# Shaping a minibinder against a NERD domain-containing protein

The target is a NERD domain-containing protein from Lacticaseibacillus paracasei.

Target sequence, possibly a single domain of the protein: MEMGYKDIRMNQKYCSNTGKKRECDIVVKNELEHYLIVFELKAYTTSRIKLGATEDEKNSVKKFFLSTTKAISDSEGKQLSIVPVFISMSGFEDDALEYMDKCEEKNASKVMKSLEITFPRKIHYDKSELLKASVSSGKHKWFKDMINQFF

Starting minibinder: SKAEELRLERSDFVAEKLGLSEEHKEILKRKAKEDPEEWNKIMMRIAVGAYFFDPETAKKIAEQLLEILENE

This is the structural model for those sequences.
């Protein structure tokens, strides 16, 4: 098992082979292990994130998990494994959660295990999950205060 | 406003904890006053860096974002 150099890029723009332009909030690249961890972040929403009717629907789970990941794969190359992570402080609608749980079960858990990725441990988080995890991981108190008070 | 004052306080707090330069701190505080939506996006990305990785990663994230904004 080798740990590669972490390359962290913000607000990365990608274009799919079909011409769809997508932006990804955070992309973490591990060149040596041939994987990407990609994040979609919704910090300031008053409603839970929807599954979405199509992969083009703004602020939807389908747009991120189907369209954005495809644009990244098309741009970075099929040899890189992609671990998508969606974080919403307001959480997700039930059908969105069901969809993401199935994606995790079918693919993401196996990819994370085979690549020995120990963090993130899930592909979706809400506010309460971040708070719970920070307690168990010994994260700084200021981080917990920031999450509770800001978001 | 009270909301703006809180955003400025949080900006000072985060800049101190991460050890951001005065230039980056000023950009963050300018966004706290002038563009709360963009400020919130910056703060969320810093939170991800600190939570999923470590404070040094959170600092790198903050610096990259604030340098992009400096060049605008």
């Amino acid at each position: 098992m080798e740990m590669g150099y972490k390359d962290i890029r913000m607000n990365q723009k990608y274009c799919s082979n079909t011409g769809k332009k997508r932006e990804c909030d955070i992309v973490v690249k591990n060149e040596l292990e041939h994987y990407l961890i990609v994040f979609e972040l919704k910090a300031y929403t008053t409603s839970r994130i929807k599954l979405g009717a199509t992969e083009d629907e703004k602020n939807s789970v389908k747009k991120f998990f189907l369209s954005t990941t495809k644009a990244i794969s098309d741009s970075e190359g099929k040899q890189l494994s992609i671990v998508p992570v969606f974080i919403s402080m307001s959480g997700f609608e039930d059908d969105a959660l069901e969809y993401m749980d199935k994606c995790e079960e079918k693919n993401a858990s196996k990819v994370m295990k085979s690549l020995e990725i120990t963090f993130p441990r899930k592909i979706h988080y809400d506010k309460s999950e971040l708070l719970k995890a920070s307690v168990s991981s010994g994260k700084h108190k200021w981080f917990k205060d920031m999450i509770n008070q800001f978001f | 406003s009270k909301a703006e004052e809180l955003r400025l306080e949080r900006s000072d707090f985060v800049a101190e904890k991460l050890g951001l330069s005065e230039e980056h701190k000023e950009i963050l505080k300018r966004k706290a006053k002038e563009d709360p939506e963009e400020w919130n996006k910056i703060m969320m990305r810093i939170a991800v860096g600190a939570y999923f990785f470590d404070p040094e990663t959170a600092k790198k994230i903050a610096e990259q974002l604030l340098e992009i904004l400096e060049n605008e």

Every structure and every verdict on binding here comes from a computed prediction, with nothing measured in the lab.

## Helix 3 and the target surface beneath it

Q: What does Asn40Lys, on the binder's third helix, do?

A: The modelled interaction stays about the same. Asparagine and lysine both just graze the target's Ala43, so the added charge probably has little to act on. A backbone hydrogen bond between binder Phe53 and target Lys139 disappears without evident cost. The starting design remains the incumbent, the best design so far.

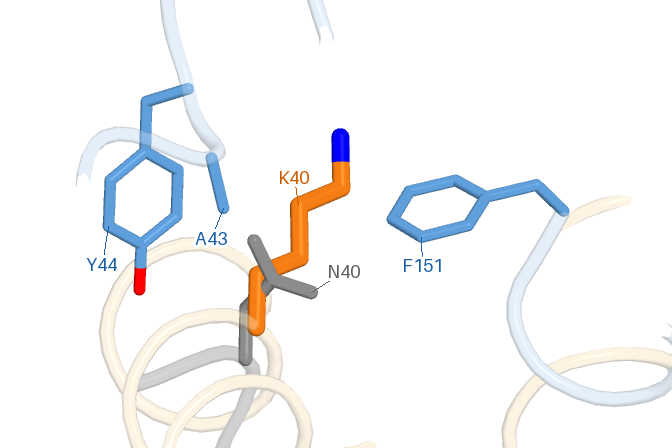
Asn40Lys beside target Ala43, Tyr44 and Phe151, with the old side chain in gray, the new one in orange and target residues in blue. The close-ups each come from a single predicted structure, whose polar contacts are dashed; the text goes by what most predictions agree on, which may be fewer bonds.

Q: How does Arg45Trp + Ala50Tyr + Phe52Leu + Lys60Tyr, spanning helices 3 and 4, fare?

A: It brings a large predicted loss. In the incumbent, Arg45 forms a salt bridge with target Asp25, Ala50 rests on target Trp142, Phe52 sits in a hydrophobic pocket and Lys60 has no lasting partner. The candidate cannot be placed reliably on the target, so its contacts are unknown and no single mutation can be blamed.

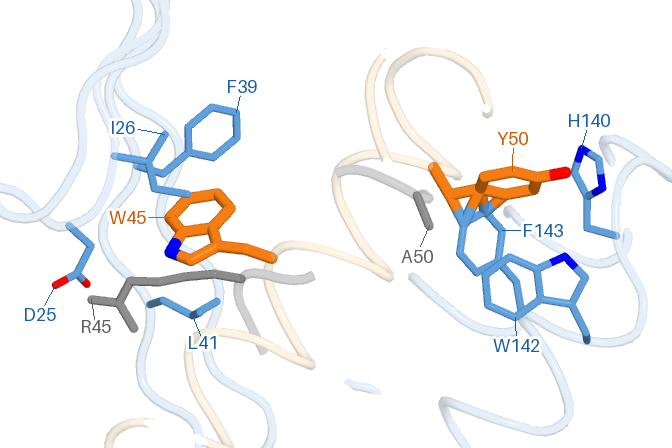
Arg45Trp and Ala50Tyr, with target residues including Asp25, Ile26 and Trp142.

Q: What about Phe52Thr alone?

A: The modelled interface deteriorates sharply, leaving no trustworthy pose. The pocket around the binder's Phe52 is lined by target Phe39, Ile87, Phe119, Pro120, Tyr125 and Leu130. Threonine is probably too small and too polar to stand in for the ring.

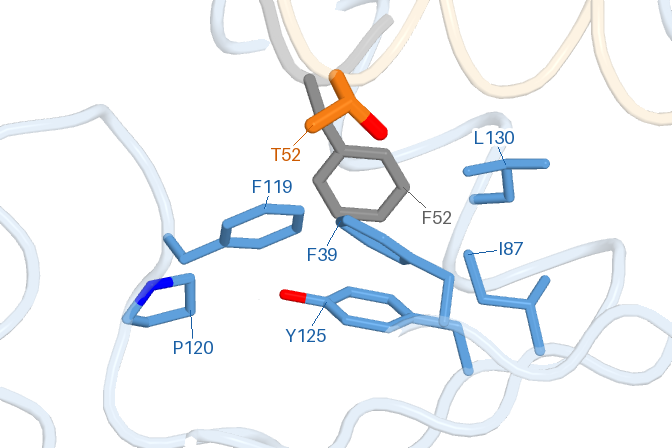
Phe52Thr among target Phe39, Ile87, Phe119, Pro120, Tyr125 and Leu130.

Q: And Phe52Leu alone?

A: The modelled interaction gets weaker. Leucine still touches target Phe39 and Phe119 but misses the rest of the pocket. It costs less than threonine, suggesting that hydrophobicity does part of the job and the ring's size and shape do the remainder.

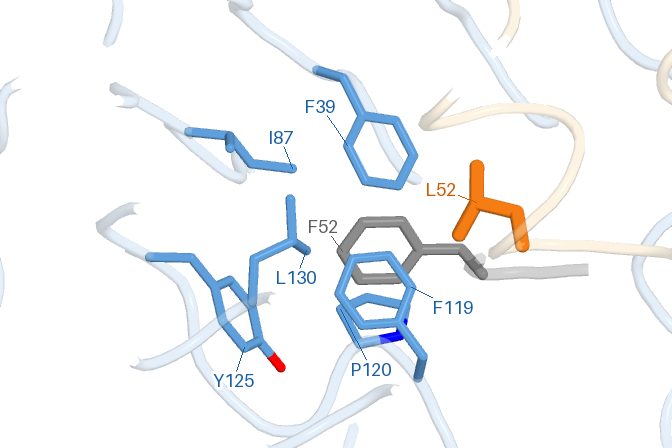
Phe52Leu, with target residues including Phe39, Ile87 and Phe119.

Q: What happens with Ala47Met + Tyr51Phe, a turn apart on helix 3?

A: The modelled interface improves. Where alanine hardly reaches the target, methionine extends to its Ile87, Leu130, Ile147 and Phe150. Phe51 keeps tyrosine's contacts with target Leu130, Ala133, Ser134 and Phe143, adding Tyr125 and a backbone hydrogen bond to Lys139. Filling space and shedding a hydroxyl could both suit this oily surface, though their effects cannot be separated. This candidate becomes the incumbent.

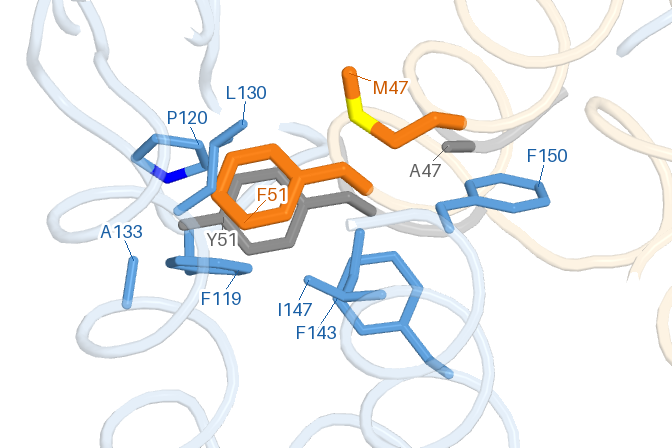
Ala47Met + Tyr51Phe, with target residues including Leu130, Phe143, Ile147 and Phe150.

Q: Where does Arg45Gln, also on helix 3, lead?

A: To a predicted gain. Glutamine keeps the hydrogen bond to target Asn11, trades the salt bridge with target Asp25 for a hydrogen bond to that residue's backbone, and lies against target Ile26 and Leu41. The binder's Lys41 takes over the salt bridge. The shorter amide may fit this polar edge better while its neighbour supplies the charge. Gln45 is carried forward.

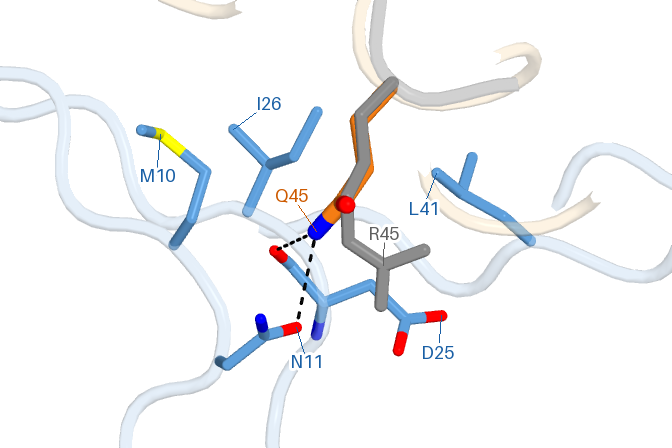
Arg45Gln with target Met10, Asn11, Asp25, Ile26 and Leu41.

## The flanking helices and their neighbours

Q: How does Arg10Tyr + Leu18Thr + Asp54Asn + Ile61Thr, in helix 1, a loop and helix 4, compare?

A: The modelled interaction weakens. Tyr10 lies against target Asp145, Met146 and Phe150 but lacks arginine's hydrogen bond to the backbone of target Gln149. Thr18 loses leucine's contact with target Trp142. Asn54 only skims target Glu2, and Thr61 still meets target Ile8 and Met10. The helix 1 losses are plausible causes, but neither is isolated.

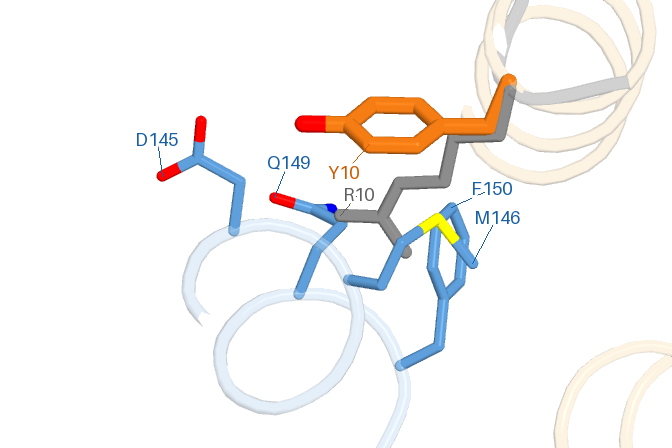
Arg10Tyr with target Asp145, Met146, Gln149 and Phe150, the old binder overlaid on the new pose.

Q: What does Leu65His do on helix 4?

A: The predicted loss is large. Leucine nestles against target Met10, whereas histidine gives that up and hydrogen bonds to target Asn11. A polar group must shed water to make such a bond, so it may repay little of the lost hydrophobic contact.

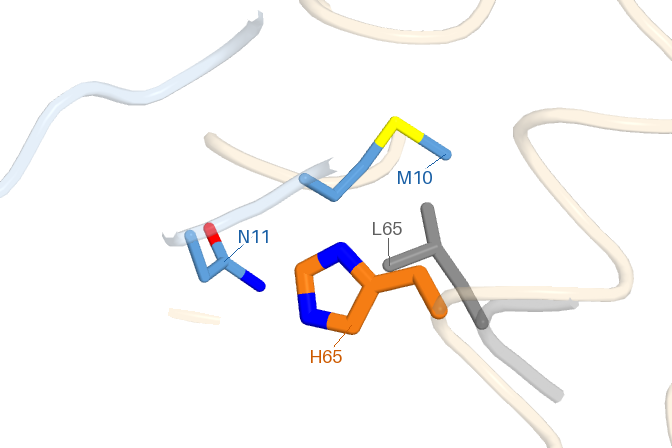
Leu65His beside target Met10 and Asn11.

Q: What comes of Arg10Lys + Ala50Val + Glu56Lys + Thr57Val, across helices 1, 3 and 4?

A: The modelled interaction gets stronger. Val50 keeps alanine's contacts with target Trp142 and Phe143 and also reaches Met146 and Ile147. Val57 settles against target Tyr5, where threonine only brushes target Ile8. Lys10 gives up arginine's hydrogen bond and most of its packing, and position 56 stays clear of the target. The added nonpolar contact is a likely explanation, though credit belongs to the whole set, which passes into the new incumbent.

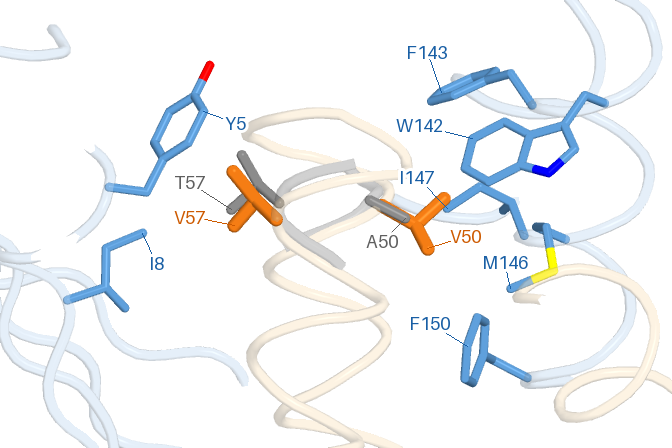
Ala50Val and Thr57Val, with target residues including Tyr5, Trp142, Met146 and Ile147.

Q: How about Asn40Val + Ile46Ser + Phe51His + Leu65Phe, on helices 3 and 4?

A: The modelled interface deteriorates badly. Ser46 loses isoleucine's contact with target Phe150, and His51 no longer reaches target Tyr125 or Ile147. Val40 and Phe65 keep their old partners and add target Phe151 and Asn11, respectively. Making the hydrophobic face of helix 3 more polar may outweigh those additions.

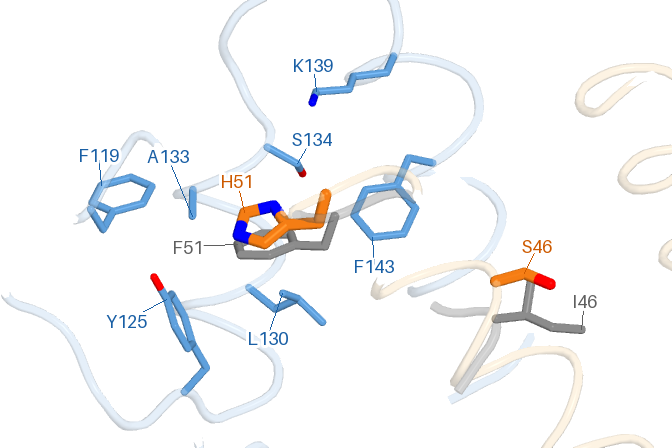
Phe51His and Ile46Ser, with target residues including Tyr125, Leu130, Ala133 and Phe143.

Q: What is the effect of Asp54Pro, in the loop between helices 3 and 4?

A: A steep predicted loss. Aspartate only grazes target Tyr5 and Trp142, and proline has no stable partner, so direct contacts explain little. Nearby, however, binder Pro55 leaves target Trp142 and binder Val57 leaves target Tyr5. Consecutive prolines may restrict the backbone and shift the start of helix 4.

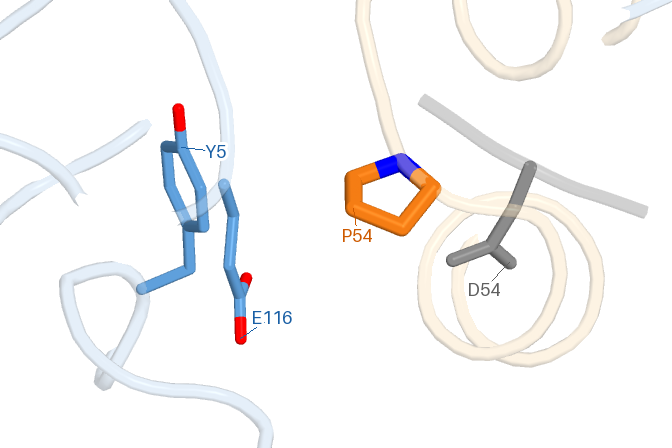
Asp54Pro with target Tyr5 and Glu116.

## The hydrophobic centre and its rim

Q: What does Val48Gln do in the middle of helix 3?

A: The modelled interaction becomes far weaker. Valine sits against target Ile26, Phe39 and Leu41, while the glutamine candidate has no dependable placement. These nonpolar side chains probably offer a longer amide neither room nor hydrogen bonding partners.

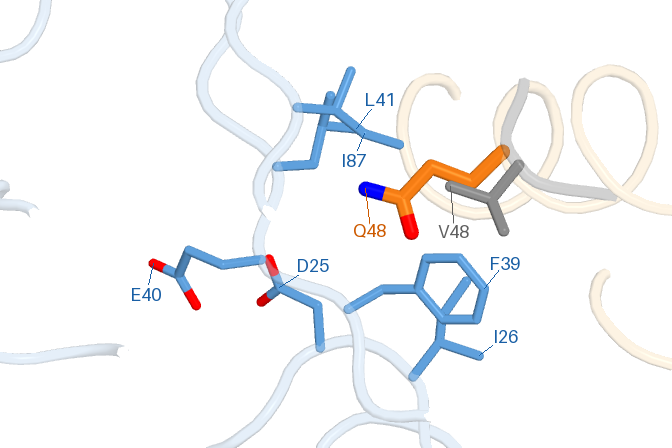
Val48Gln, with target residues including Ile26, Phe39 and Leu41.

Q: How does Phe52Tyr, which adds only a hydroxyl, turn out?

A: It gives a predicted loss. The incumbent's phenylalanine touches target Phe39, Ile87 and Tyr125, and tyrosine retains only Phe39. Together with the threonine and leucine results, this suggests a pocket suited to a ring without a polar tip.

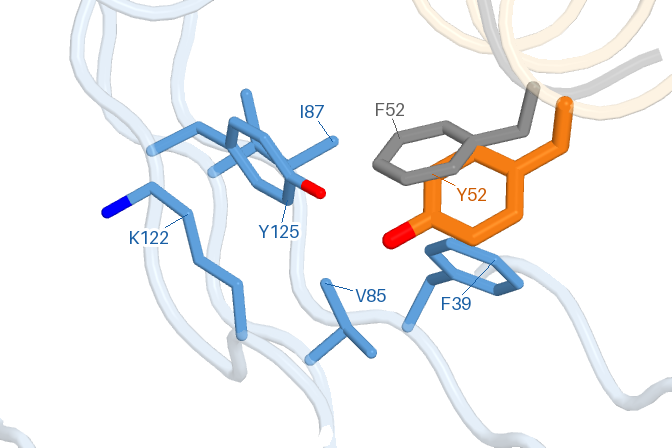
Phe52Tyr with target Phe39, Val85, Ile87, Lys122 and Tyr125.

Q: What follows from Lys10Leu + Asn40Phe + Val50Tyr + Ile61Trp, on helices 1, 3 and 4?

A: The modelled interface deteriorates greatly. Leu10, Phe40 and Trp61 each touch more of the target than the residues they replace. Tyr50, though, abandons target Phe143, Met146 and Ile147 for His140 and a hydrogen bond to Trp142, and binder Met47 loses target Phe150. The combined bulk may disturb the seating of helix 3, a reminder that extra contacts need not mean a better fit.

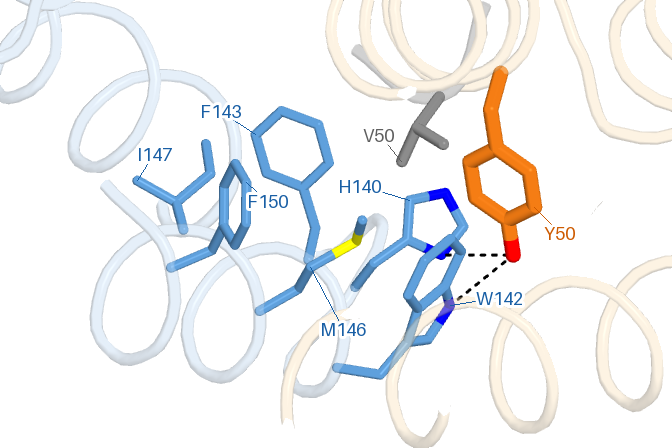
Val50Tyr, with target residues including His140, Trp142, Phe143 and Met146.

Q: What about Met44Ala on helix 3?

A: A large predicted loss results. Methionine spans target Leu41, Ala43, Ile87 and Met89, while alanine reaches only Leu41 and probably leaves a hollow. The binder's Lys41 gains a hydrogen bond to target Asn11 and a salt bridge with target Glu23, which do not make up the difference.

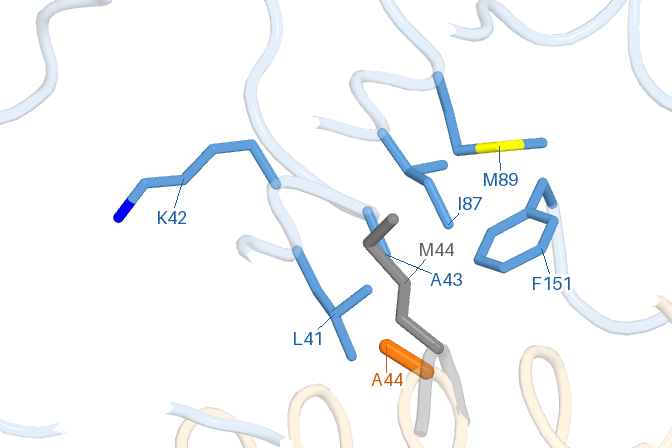
Met44Ala, with target residues including Leu41, Ala43, Ile87 and Met89.

Q: How does Val50Asn compare with the incumbent?

A: Its modelled interaction is weaker. Asparagine stays on target Trp142 and Phe143 but loses Met146 and Ile147, the contacts valine adds over alanine. This single mutation supports the idea that a compact, nonpolar side chain suits the site.

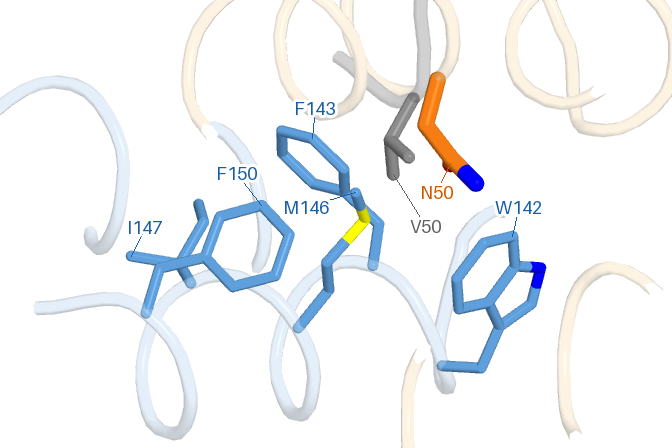
Val50Asn with target Trp142, Phe143, Met146, Ile147 and Phe150.

Q: What does Lys60Arg + Ala62Ile do on helix 4?

A: The modelled interface deteriorates. Position 60 swaps a faint touch on target Tyr5 for one on target Ile8, and position 62 has no consistent partner before or after. Binder Gln64 slips off target Met10, but the contacts offer no clear explanation.

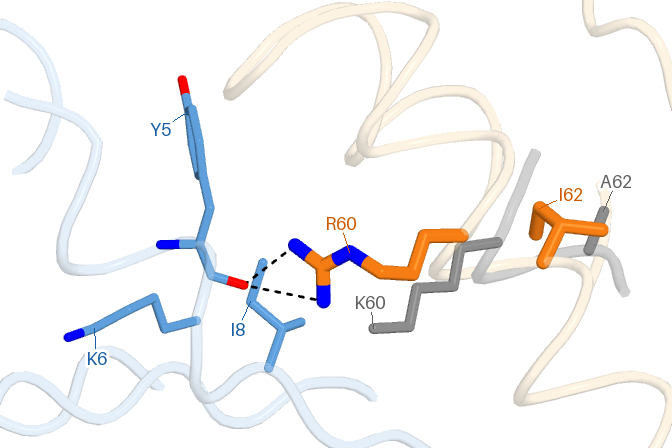
Lys60Arg + Ala62Ile with target Tyr5, Lys6 and Ile8.

Q: And Met47Ile, back on helix 3?

A: The result is a predicted loss. Isoleucine keeps target Ile147 and Phe150 and picks up Met146, but loses Ile87 and Leu130. Both side chains are hydrophobic, so methionine's longer, flexible reach is probably what matters.

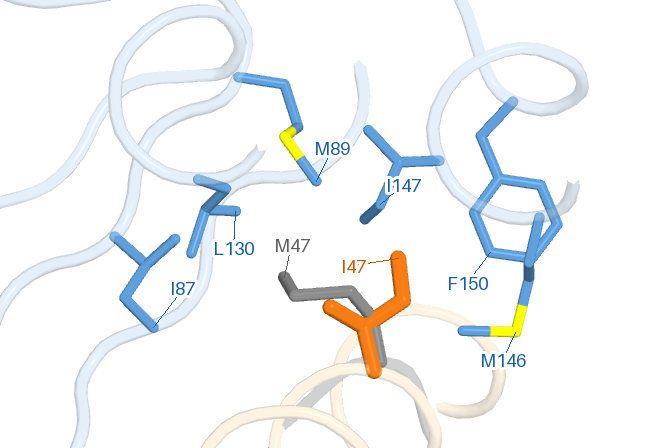
Met47Ile, with target residues including Ile87, Leu130, Ile147 and Phe150.

## The whole interface

The best design overall carries Arg10Lys + Arg45Gln + Ala47Met + Ala50Val + Tyr51Phe + Glu56Lys + Thr57Val. It shows a large predicted gain over the start, and its interface is modelled with confidence.

Final sequence: SKAEELRLEKSDFVAEKLGLSEEHKEILKRKAKEDPEEWNKIMMQIMVGVFFFDPKVAKKIAEQLLEILENE

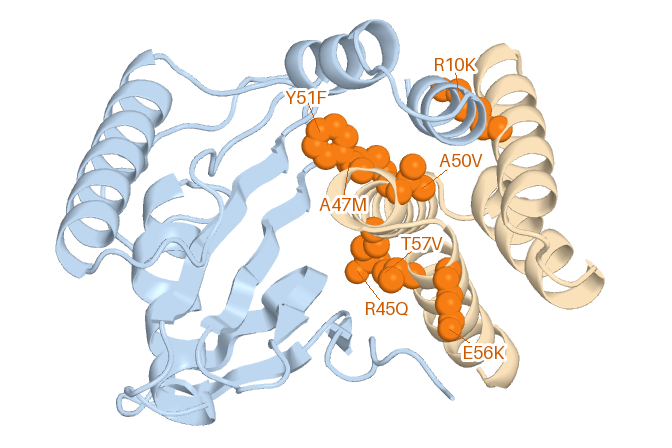
The final complex, with the target in pale blue, the binder in pale orange and side chains that differ from the start as orange spheres.

The predictions favor a binder whose third helix presents a closely fitted hydrophobic face. That means long, flexible methionines at 44 and 47 reaching toward target Ile87, compact valines at 48 and 50, and phenylalanine at 52 against target Phe39, Ile87 and Tyr125. The binder's Ile46 and Phe51 fit the same pattern, though their evidence comes only from combined mutations.

Around that centre, the models favor glutamine at binder position 45 to hydrogen bond with target Asn11 and the Asp25 backbone, with binder Lys41 providing the salt bridge. Helix 1 covers target Met146, while the nonpolar Val57, Ile61 and Leu65 of helix 4 cover target Tyr5, Ile8 and Met10.

The predictions argue against polar side chains at binder positions 48, 50, 52 and 65, shorter ones at 44, 47 and 52, proline at 54, and adding several bulky aromatics at once. On this target, a new hydrogen bond is generally predicted to be a poor trade for well-fitted hydrophobic packing.